Side-chain replacements in a minibinder against a Cyclophyllidea aldo-keto reductase

The target was aldo-keto reductase family 1, member B4, from Cyclophyllidea.

Target sequence: MEELVTAGLVKSIGVSNFNKRQLERILAMCTIPPAVNQIEVNLHCLNTKLIEFCRCKNILVEGYALIGSPGFMQRKDKPLLEEESVLEIAERHKKTPAQVLLRHGLQRGIVVLIKSVTPERIKSNFDVFDFELTDAEMKKLNATGSKKRYFVFPSLKEHPEYPFHDEY

Starting minibinder, 79 residues: GNHWRFWPGIHIYIKVPRSDKEAIERVRQQARDIIRELKIKKKDYHIEVDYPSENEVVITVSIKDEDDAILFVLMMLNN

Predicted structure:
Amino acid sequence: MEELVTAGLVKSIGVSNFNKRQLERILAMCTIPPAVNQIEVNLHCLNTKLIEFCRCKNILVEGYALIGSPGFMQRKDKPLLEEESVLEIAERHKKTPAQVLLRHGLQRGIVVLIKSVTPERIKSNFDVFDFELTDAEMKKLNATGSKKRYFVFPSLKEHPEYPFHDEY
Amino acid sequence: GNHWRFWPGIHIYIKVPRSDKEAIERVRQQARDIIRELKIKKKDYHIEVDYPSENEVVITVSIKDEDDAILFVLMMLNN
Repeated sequence: MEELVTAGLVKSIGVSNFNKRQLERILAMCTIPPAVNQIEVNLHCLNTKLIEFCRCKNILVEGYALIGSPGFMQRKDKPLLEEESVLEIAERHKKTPAQVLLRHGLQRGIVVLIKSVTPERIKSNFDVFDFELTDAEMKKLNATGSKKRYFVFPSLKEHPEYPFHDEY
Repeated sequence: GNHWRFWPGIHIYIKVPRSDKEAIERVRQQARDIIRELKIKKKDYHIEVDYPSENEVVITVSIKDEDDAILFVLMMLNN
């Protein structure tokens, strides 16, 4: 997949934080669709409907903030890595909380983005491909979140192009 | 971190092989030409170059206005 996108580089354009309506505007007028939509994806922001929409349109989802964003959000809320469901599942699999959260994203069919870490290093250094979460574990993780985005940009919510007013 | 996620506006990125050293400038110039054609003012866009891996360069264009961003994407996709 990555090699085909690289080979078509001049036509390999992605977008970030586009909602469904914004993608529909592009798709209505393009001959070659954008290859990627980079969006927040984690237990607090599952983005299930937008991910399904992108998949149906052959737009790859690259998820960011899967393990949370400790440097961006205030530490008033419990970190994702410390959620009880995550800790229980991690202990059961003899994995770290981060490995559980990354594996959860992978099992949803998204490309996992980690700041300053290449996809090759995720494969070799994170050990997320040698175990599998069960359907019950996936359901438990999906039920954990507070539905509160880490990246909302509140200073921008009055902007007419603010993408996070829509459901998806 | 990756500050383009926090800059106001709509973000478009173009992946370029690092081995194609002239492509970086070609894409940047293409983006500037489109920005000029759409008459997007300097305060309403940002262009950044990132090196996420040894094999890839990413040029990110951020545009505040949705209509301008849609047109920019269409012009880049149709070239």

All structures and outcomes were computed rather than measured, with each effect judged by comparing predicted interfaces.

The first step put leucine in place of Ser53, a binder loop residue that only grazed target Thr118. The predicted outcome for engagement of the target was essentially no change. The leucine found no lasting contact, which suggested that a larger hydrophobic side chain had little to reach here. The starting design remained the current lead.

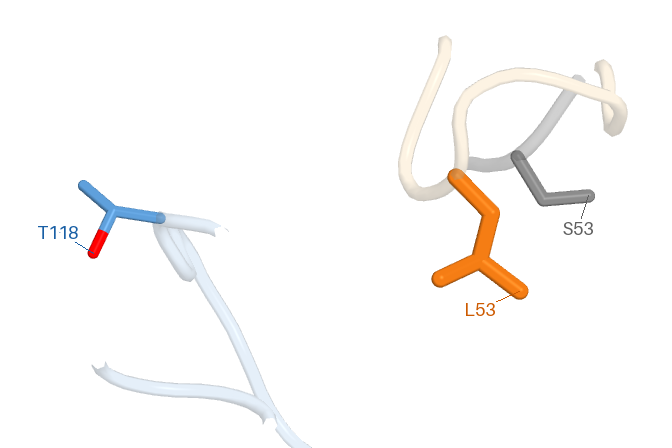
Leucine (orange) in place of binder Ser53 (gray), with target Thr118 in blue. The close-ups each come from a single predicted structure, whose polar contacts are dashed; the description keeps to bonds found in a majority of the models.

Isoleucine was next tried in place of Met76, which lay in the binder's second helix against target Ile13. Given this replacement, the variant was expected to roughly equal the current lead in binding, and it was not kept. Isoleucine also rested on Ile13, so one hydrophobic side chain apparently did the work of the other.

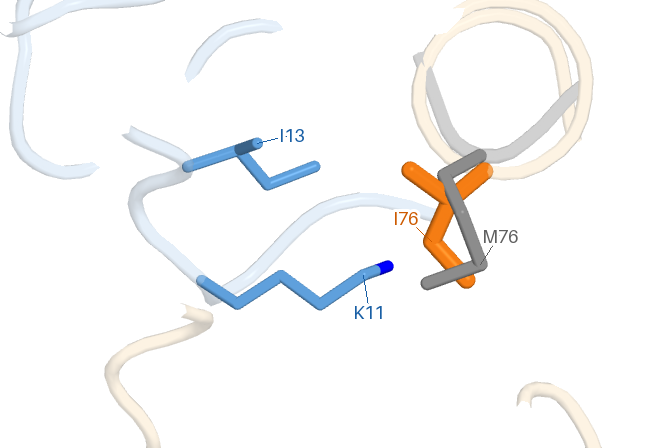
Isoleucine in place of binder Met76, with target Lys11 and Ile13.

The third step placed leucine at Val16, a binder loop residue with no consistent target contact. Swapping it in was predicted to make the design a stronger binder, and the variant became the current lead. Leu16 reached target Leu9 and Lys11. Its extra length may have helped, but contacts also changed around binder Trp7, Pro8 and Ile10, so the gain could not be assigned to local packing alone.

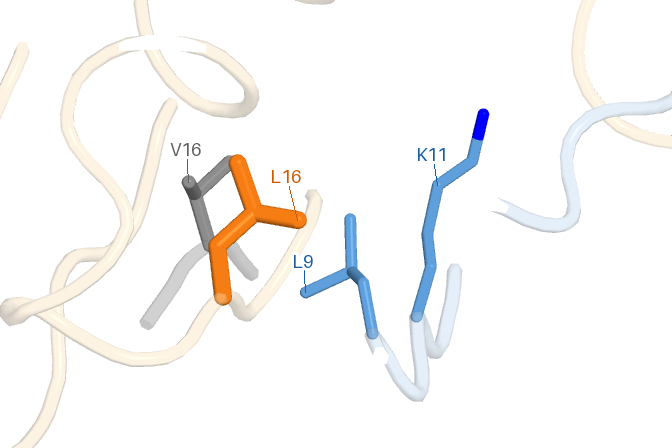
Leucine in place of binder Val16, with target Leu9 and Lys11.

Alanine then went in place of Leu77, in the binder's second helix, where the leucine sat among target Ile13, Ile32, Pro33 and Pro34. The computed outcome for engagement was a large loss, and Leu77 was retained. The variant could not be placed on the target with confidence. A methyl group was probably too small to fill this hydrophobic site and anchor the helix.

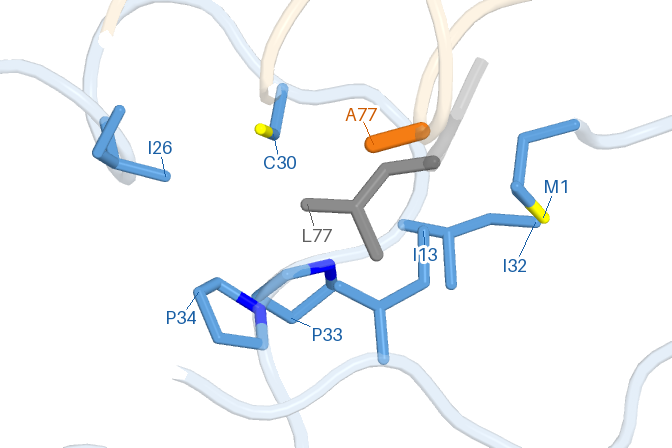
Alanine in place of binder Leu77, with target residues including Ile13, Ile32, Pro33 and Pro34.

The fifth step put proline in place of Tyr13 in the binder's first strand. The tyrosine shared a backbone hydrogen bond with target Gly14, lay against Gly14, Val15, Val36 and Gln38, and hydrogen bonded to Glu62. Given proline, the variant was expected to fall short of the current lead in binding, and it was set aside. Proline kept the bond to target Gly14 but packed only against Gly14 and Val15. The binder also shifted, losing contacts with target Phe153, Leu156 and Pro163. Proline restricts the backbone and lacks an amide hydrogen, so a poor fit to the strand may have mattered more than loss of the aromatic ring.

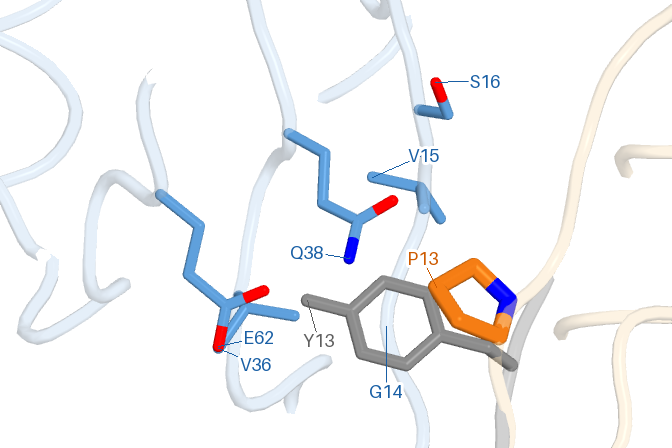
Proline in place of binder Tyr13, with target Gly14, Val15, Ser16, Val36, Gln38 and Glu62.

Glutamate was tried in place of binder Met76, which in the current lead only brushed target Lys11 and Ile13. This swap was predicted to leave the design a stronger binder, and it was carried forward alongside Leu16. Glu76 formed a salt bridge with target Lys11. That charge pairing, available to neither methionine nor isoleucine, was the likely source of the gain, which came despite some lost packing elsewhere.

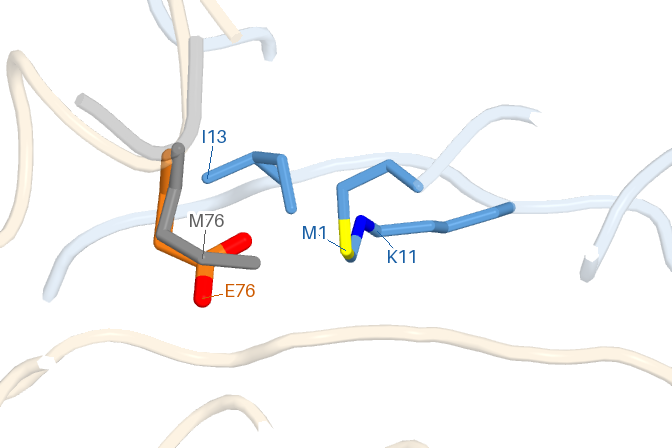
Glutamate in place of binder Met76, with target Met1, Lys11 and Ile13.

The seventh step put methionine in place of Gln30, a residue of the binder's first helix in marginal contact with target Met1 and Leu4. The modelled outcome for engagement was no appreciable change, and Gln30 stayed. Methionine settled against target Leu4, but this apparently peripheral contact added little.

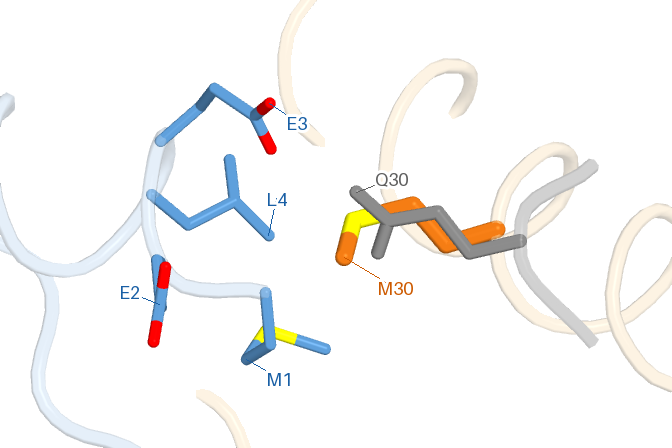
Methionine in place of binder Gln30, with target Met1, Glu2, Glu3 and Leu4.

Histidine followed in place of Trp7, a binder loop residue whose backbone hydrogen bonded to target Asn17. Given histidine, the variant was expected to bind about as well as the current lead, and it was not adopted. His7 made only glancing contact with target Ser16 and Asn17. Neither the large indole ring nor that hydrogen bond therefore seemed essential.

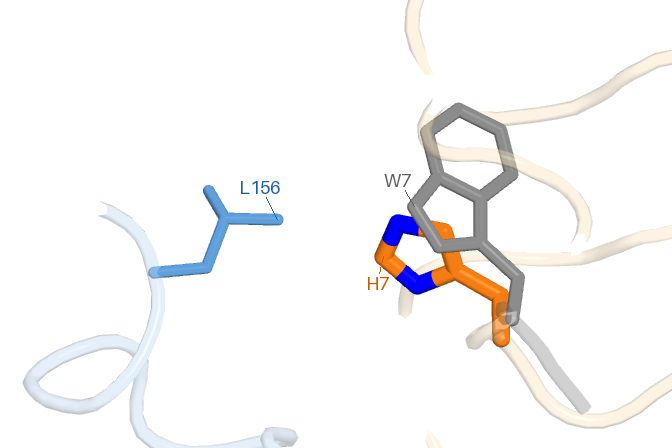
Histidine in place of binder Trp7, with target Leu156.

The ninth step put phenylalanine in place of binder Leu77, then in contact with target Ile13, Pro33 and Pro34. Swapping in the ring was predicted to leave a far weaker binder, and the current lead stood. No reliable bound arrangement emerged from which to read new contacts. Together with the alanine result, this suggested a site with a narrow tolerance for size and shape, underfilled by a methyl group and crowded by a rigid ring.

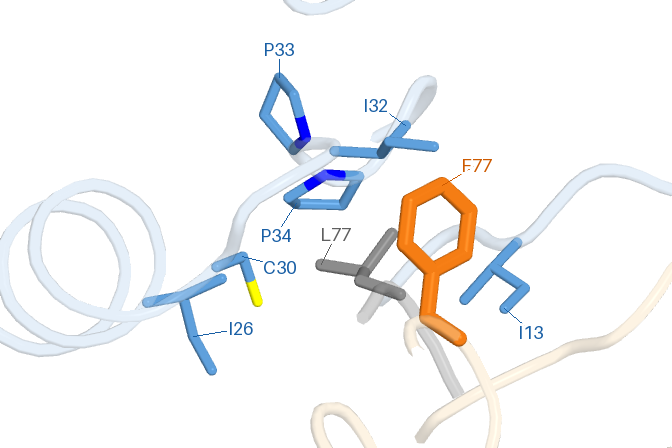
Phenylalanine in place of binder Leu77, with target Ile13, Ile26, Cys30, Ile32, Pro33 and Pro34.

Valine was then tested in place of Ile70, which projected from the binder's second helix onto Arg25 and Ile26 of a target helix. The predicted outcome for engagement was a large loss, so Ile70 was kept. The position of the variant on the target was too uncertain to assign contacts. Valine is only one carbon smaller, so close packing between the two helices may have depended on the full reach of isoleucine.

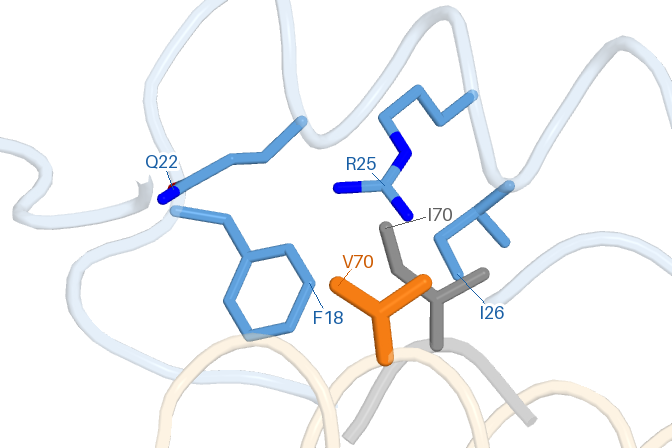
Valine in place of binder Ile70, with target Phe18, Gln22, Arg25 and Ile26.

The eleventh step put leucine in place of Pro8, which began the binder's first strand and touched target Phe18. Given leucine, the variant was expected to surpass the current lead in binding, and it became the new lead, retaining Leu16 and Glu76. Leu8 lay against target Asn17, Phe18 and Gln22, and binder His11 gained a hydrogen bond to target Gln38. The longer hydrophobic side chain probably covered the Phe18 patch more fully, and a less constrained backbone may have helped the strand settle.

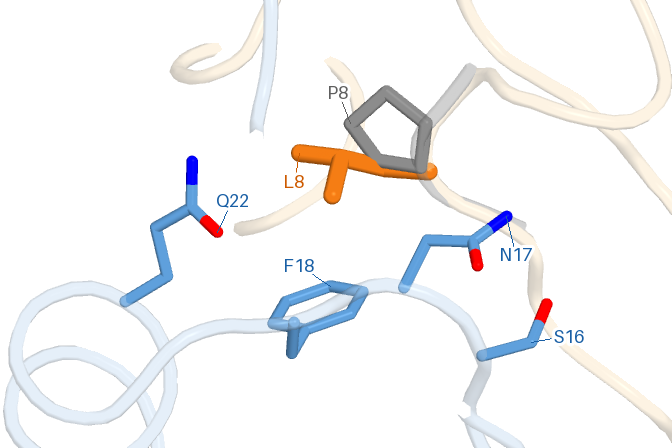
Leucine in place of binder Pro8, with target Ser16, Asn17, Phe18 and Gln22.

Valine, the starting residue, was next restored in place of binder Leu16, which rested on target Leu9. The swap was predicted to leave an about equally good binder, and Leu16 stayed in the current lead. Valine scarcely reached target Leu9, while contact with target Lys11 passed from binder Ile12 to Ile14. The earlier advantage of leucine thus seemed to depend on context, perhaps mattering less once Glu76 and Leu8 were present.

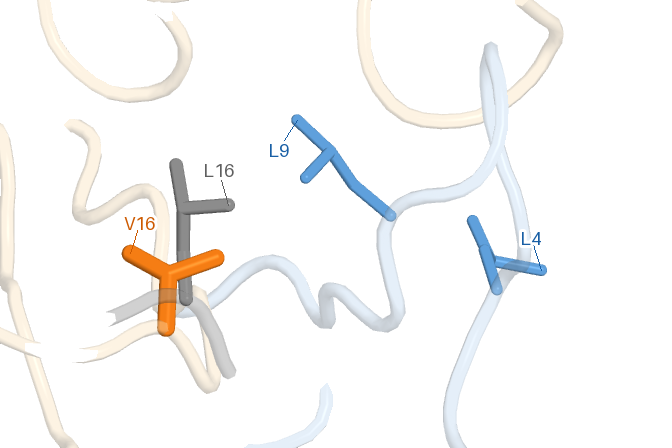
Valine in place of binder Leu16, with target Leu4 and Leu9.

The thirteenth step put serine in place of binder Leu8, which covered target Asn17, Phe18 and Gln22. The computed outcome for engagement was a large loss, and the replacement was dropped. Serine held no persistent target contact, and binder His11 lost its hydrogen bonds to target Ser16 and Gln38. Since serine also lacks the constraint of proline, the advantage of leucine probably came mainly from nonpolar bulk that helped seat the strand.

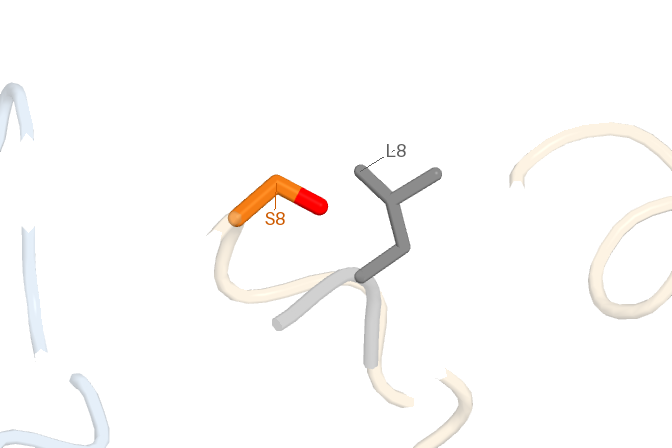
Serine in place of binder Leu8, with the previous binder overlaid on the new pose and no target residue near enough to draw.

Tryptophan was tried in place of Phe6, a binder loop residue lying against target Phe153. Given tryptophan, the variant was expected to roughly match the current lead in binding, and Phe6 was retained. Trp6 instead contacted target Gly71, Phe72, Pro163 and Phe164. The larger ring apparently traded one nonpolar patch for another without net benefit.

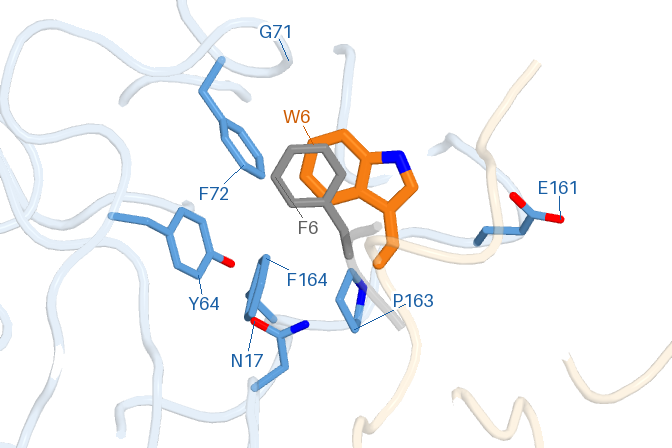
Tryptophan in place of binder Phe6, with target residues including Gly71, Phe72, Pro163 and Phe164.

The fifteenth step put leucine in place of Asn78, near the end of the binder's second helix. The asparagine hydrogen bonded to the backbone of target Met29 and Thr31 and to the Thr31 side chain. Swapping in leucine was predicted to leave a weaker binder, and it was not carried forward. Leu78 touched target Cys30, but its side chain could form no hydrogen bonds. The new packing probably failed to make up for the lost polar contacts at the end of the target helix.

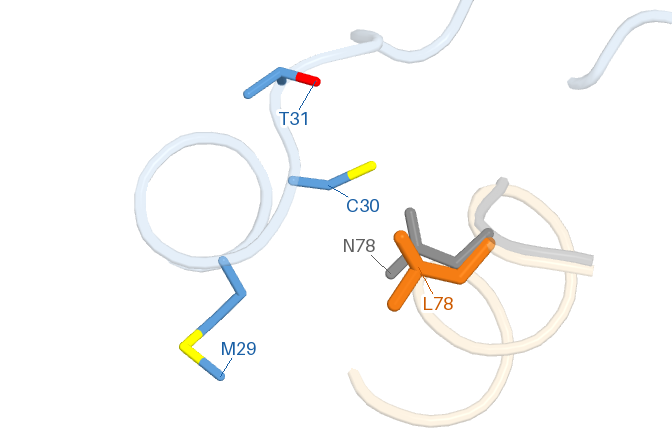
Leucine in place of binder Asn78, with target Met29, Cys30 and Thr31.

Serine was then put in place of binder Tyr13. By this stage the strand lay in a different register, with the tyrosine backbone paired to target Ser12 rather than Gly14. The residue also packed against target Ser12 and Ile13 and hydrogen bonded to Gln38. The predicted outcome for engagement was essentially no change, and Tyr13 was kept. Serine preserved only the backbone bond to target Ser12. In this register at least, a backbone suited to strand pairing seemed more important than the ring, a reading consistent with the proline result.

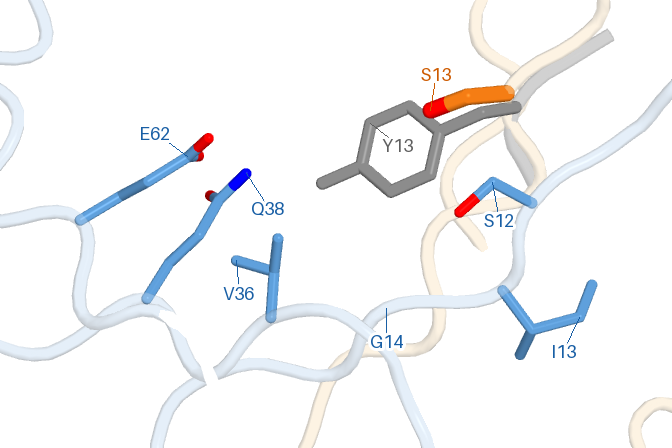
Serine in place of binder Tyr13, with target Ser12, Ile13, Gly14, Val36, Gln38 and Glu62.

The best design overall carried leucine in place of Pro8, leucine in place of Val16 and glutamate in place of Met76. It was predicted to engage the target far better than the starting design, and its interface was modelled with confidence.

Final sequence: GNHWRFWLGIHIYIKLPRSDKEAIERVRQQARDIIRELKIKKKDYHIEVDYPSENEVVITVSIKDEDDAILFVLMELNN

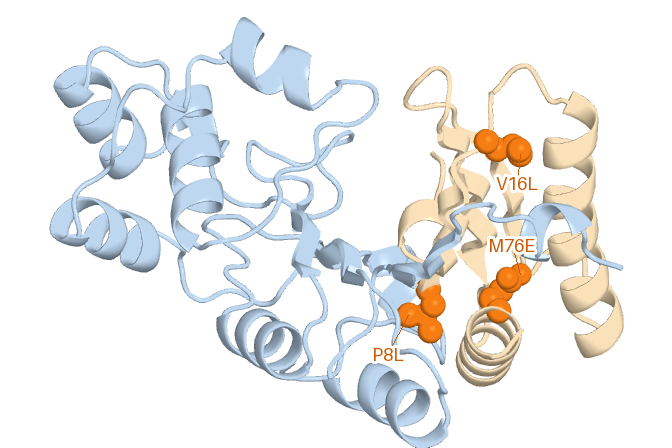
The final complex, with the target in pale blue, the binder in pale orange and the side chains that differ from the start as orange spheres.

Taken together, the predictions favored a binder that paired a strand with the target backbone and laid a closely fitted helix beside it. In the strand, binder Gly9, His11, Tyr13 and Lys15 paired with target Ser16, Gly14, Ser12 and Val10, respectively. Position 8 called for a sizeable hydrophobic side chain, such as leucine, against target Phe18. In the helix, the predictions favored isoleucine at 70 against target Arg25 and Ile26, and leucine at 77 among target Ile13, Pro33 and Pro34. They also favored an acidic residue at 76 facing target Lys11 and a hydrogen-bonding asparagine at 78 beside target Met29 and Thr31. Binder Glu66 and Asp67 formed salt bridges with the target's Arg21 and Arg25 patch, although no replacement tested them.

Binder positions 6, 7, 30 and 53 were indifferent to the replacements tried, and leucine at 16 showed an advantage only in the earlier background. The choices to avoid, according to the predictions, were proline at strand positions 8 and 13, a small polar residue at 8, a shorter side chain at 70, a much smaller or an aromatic one at 77, and a purely hydrophobic one at 78.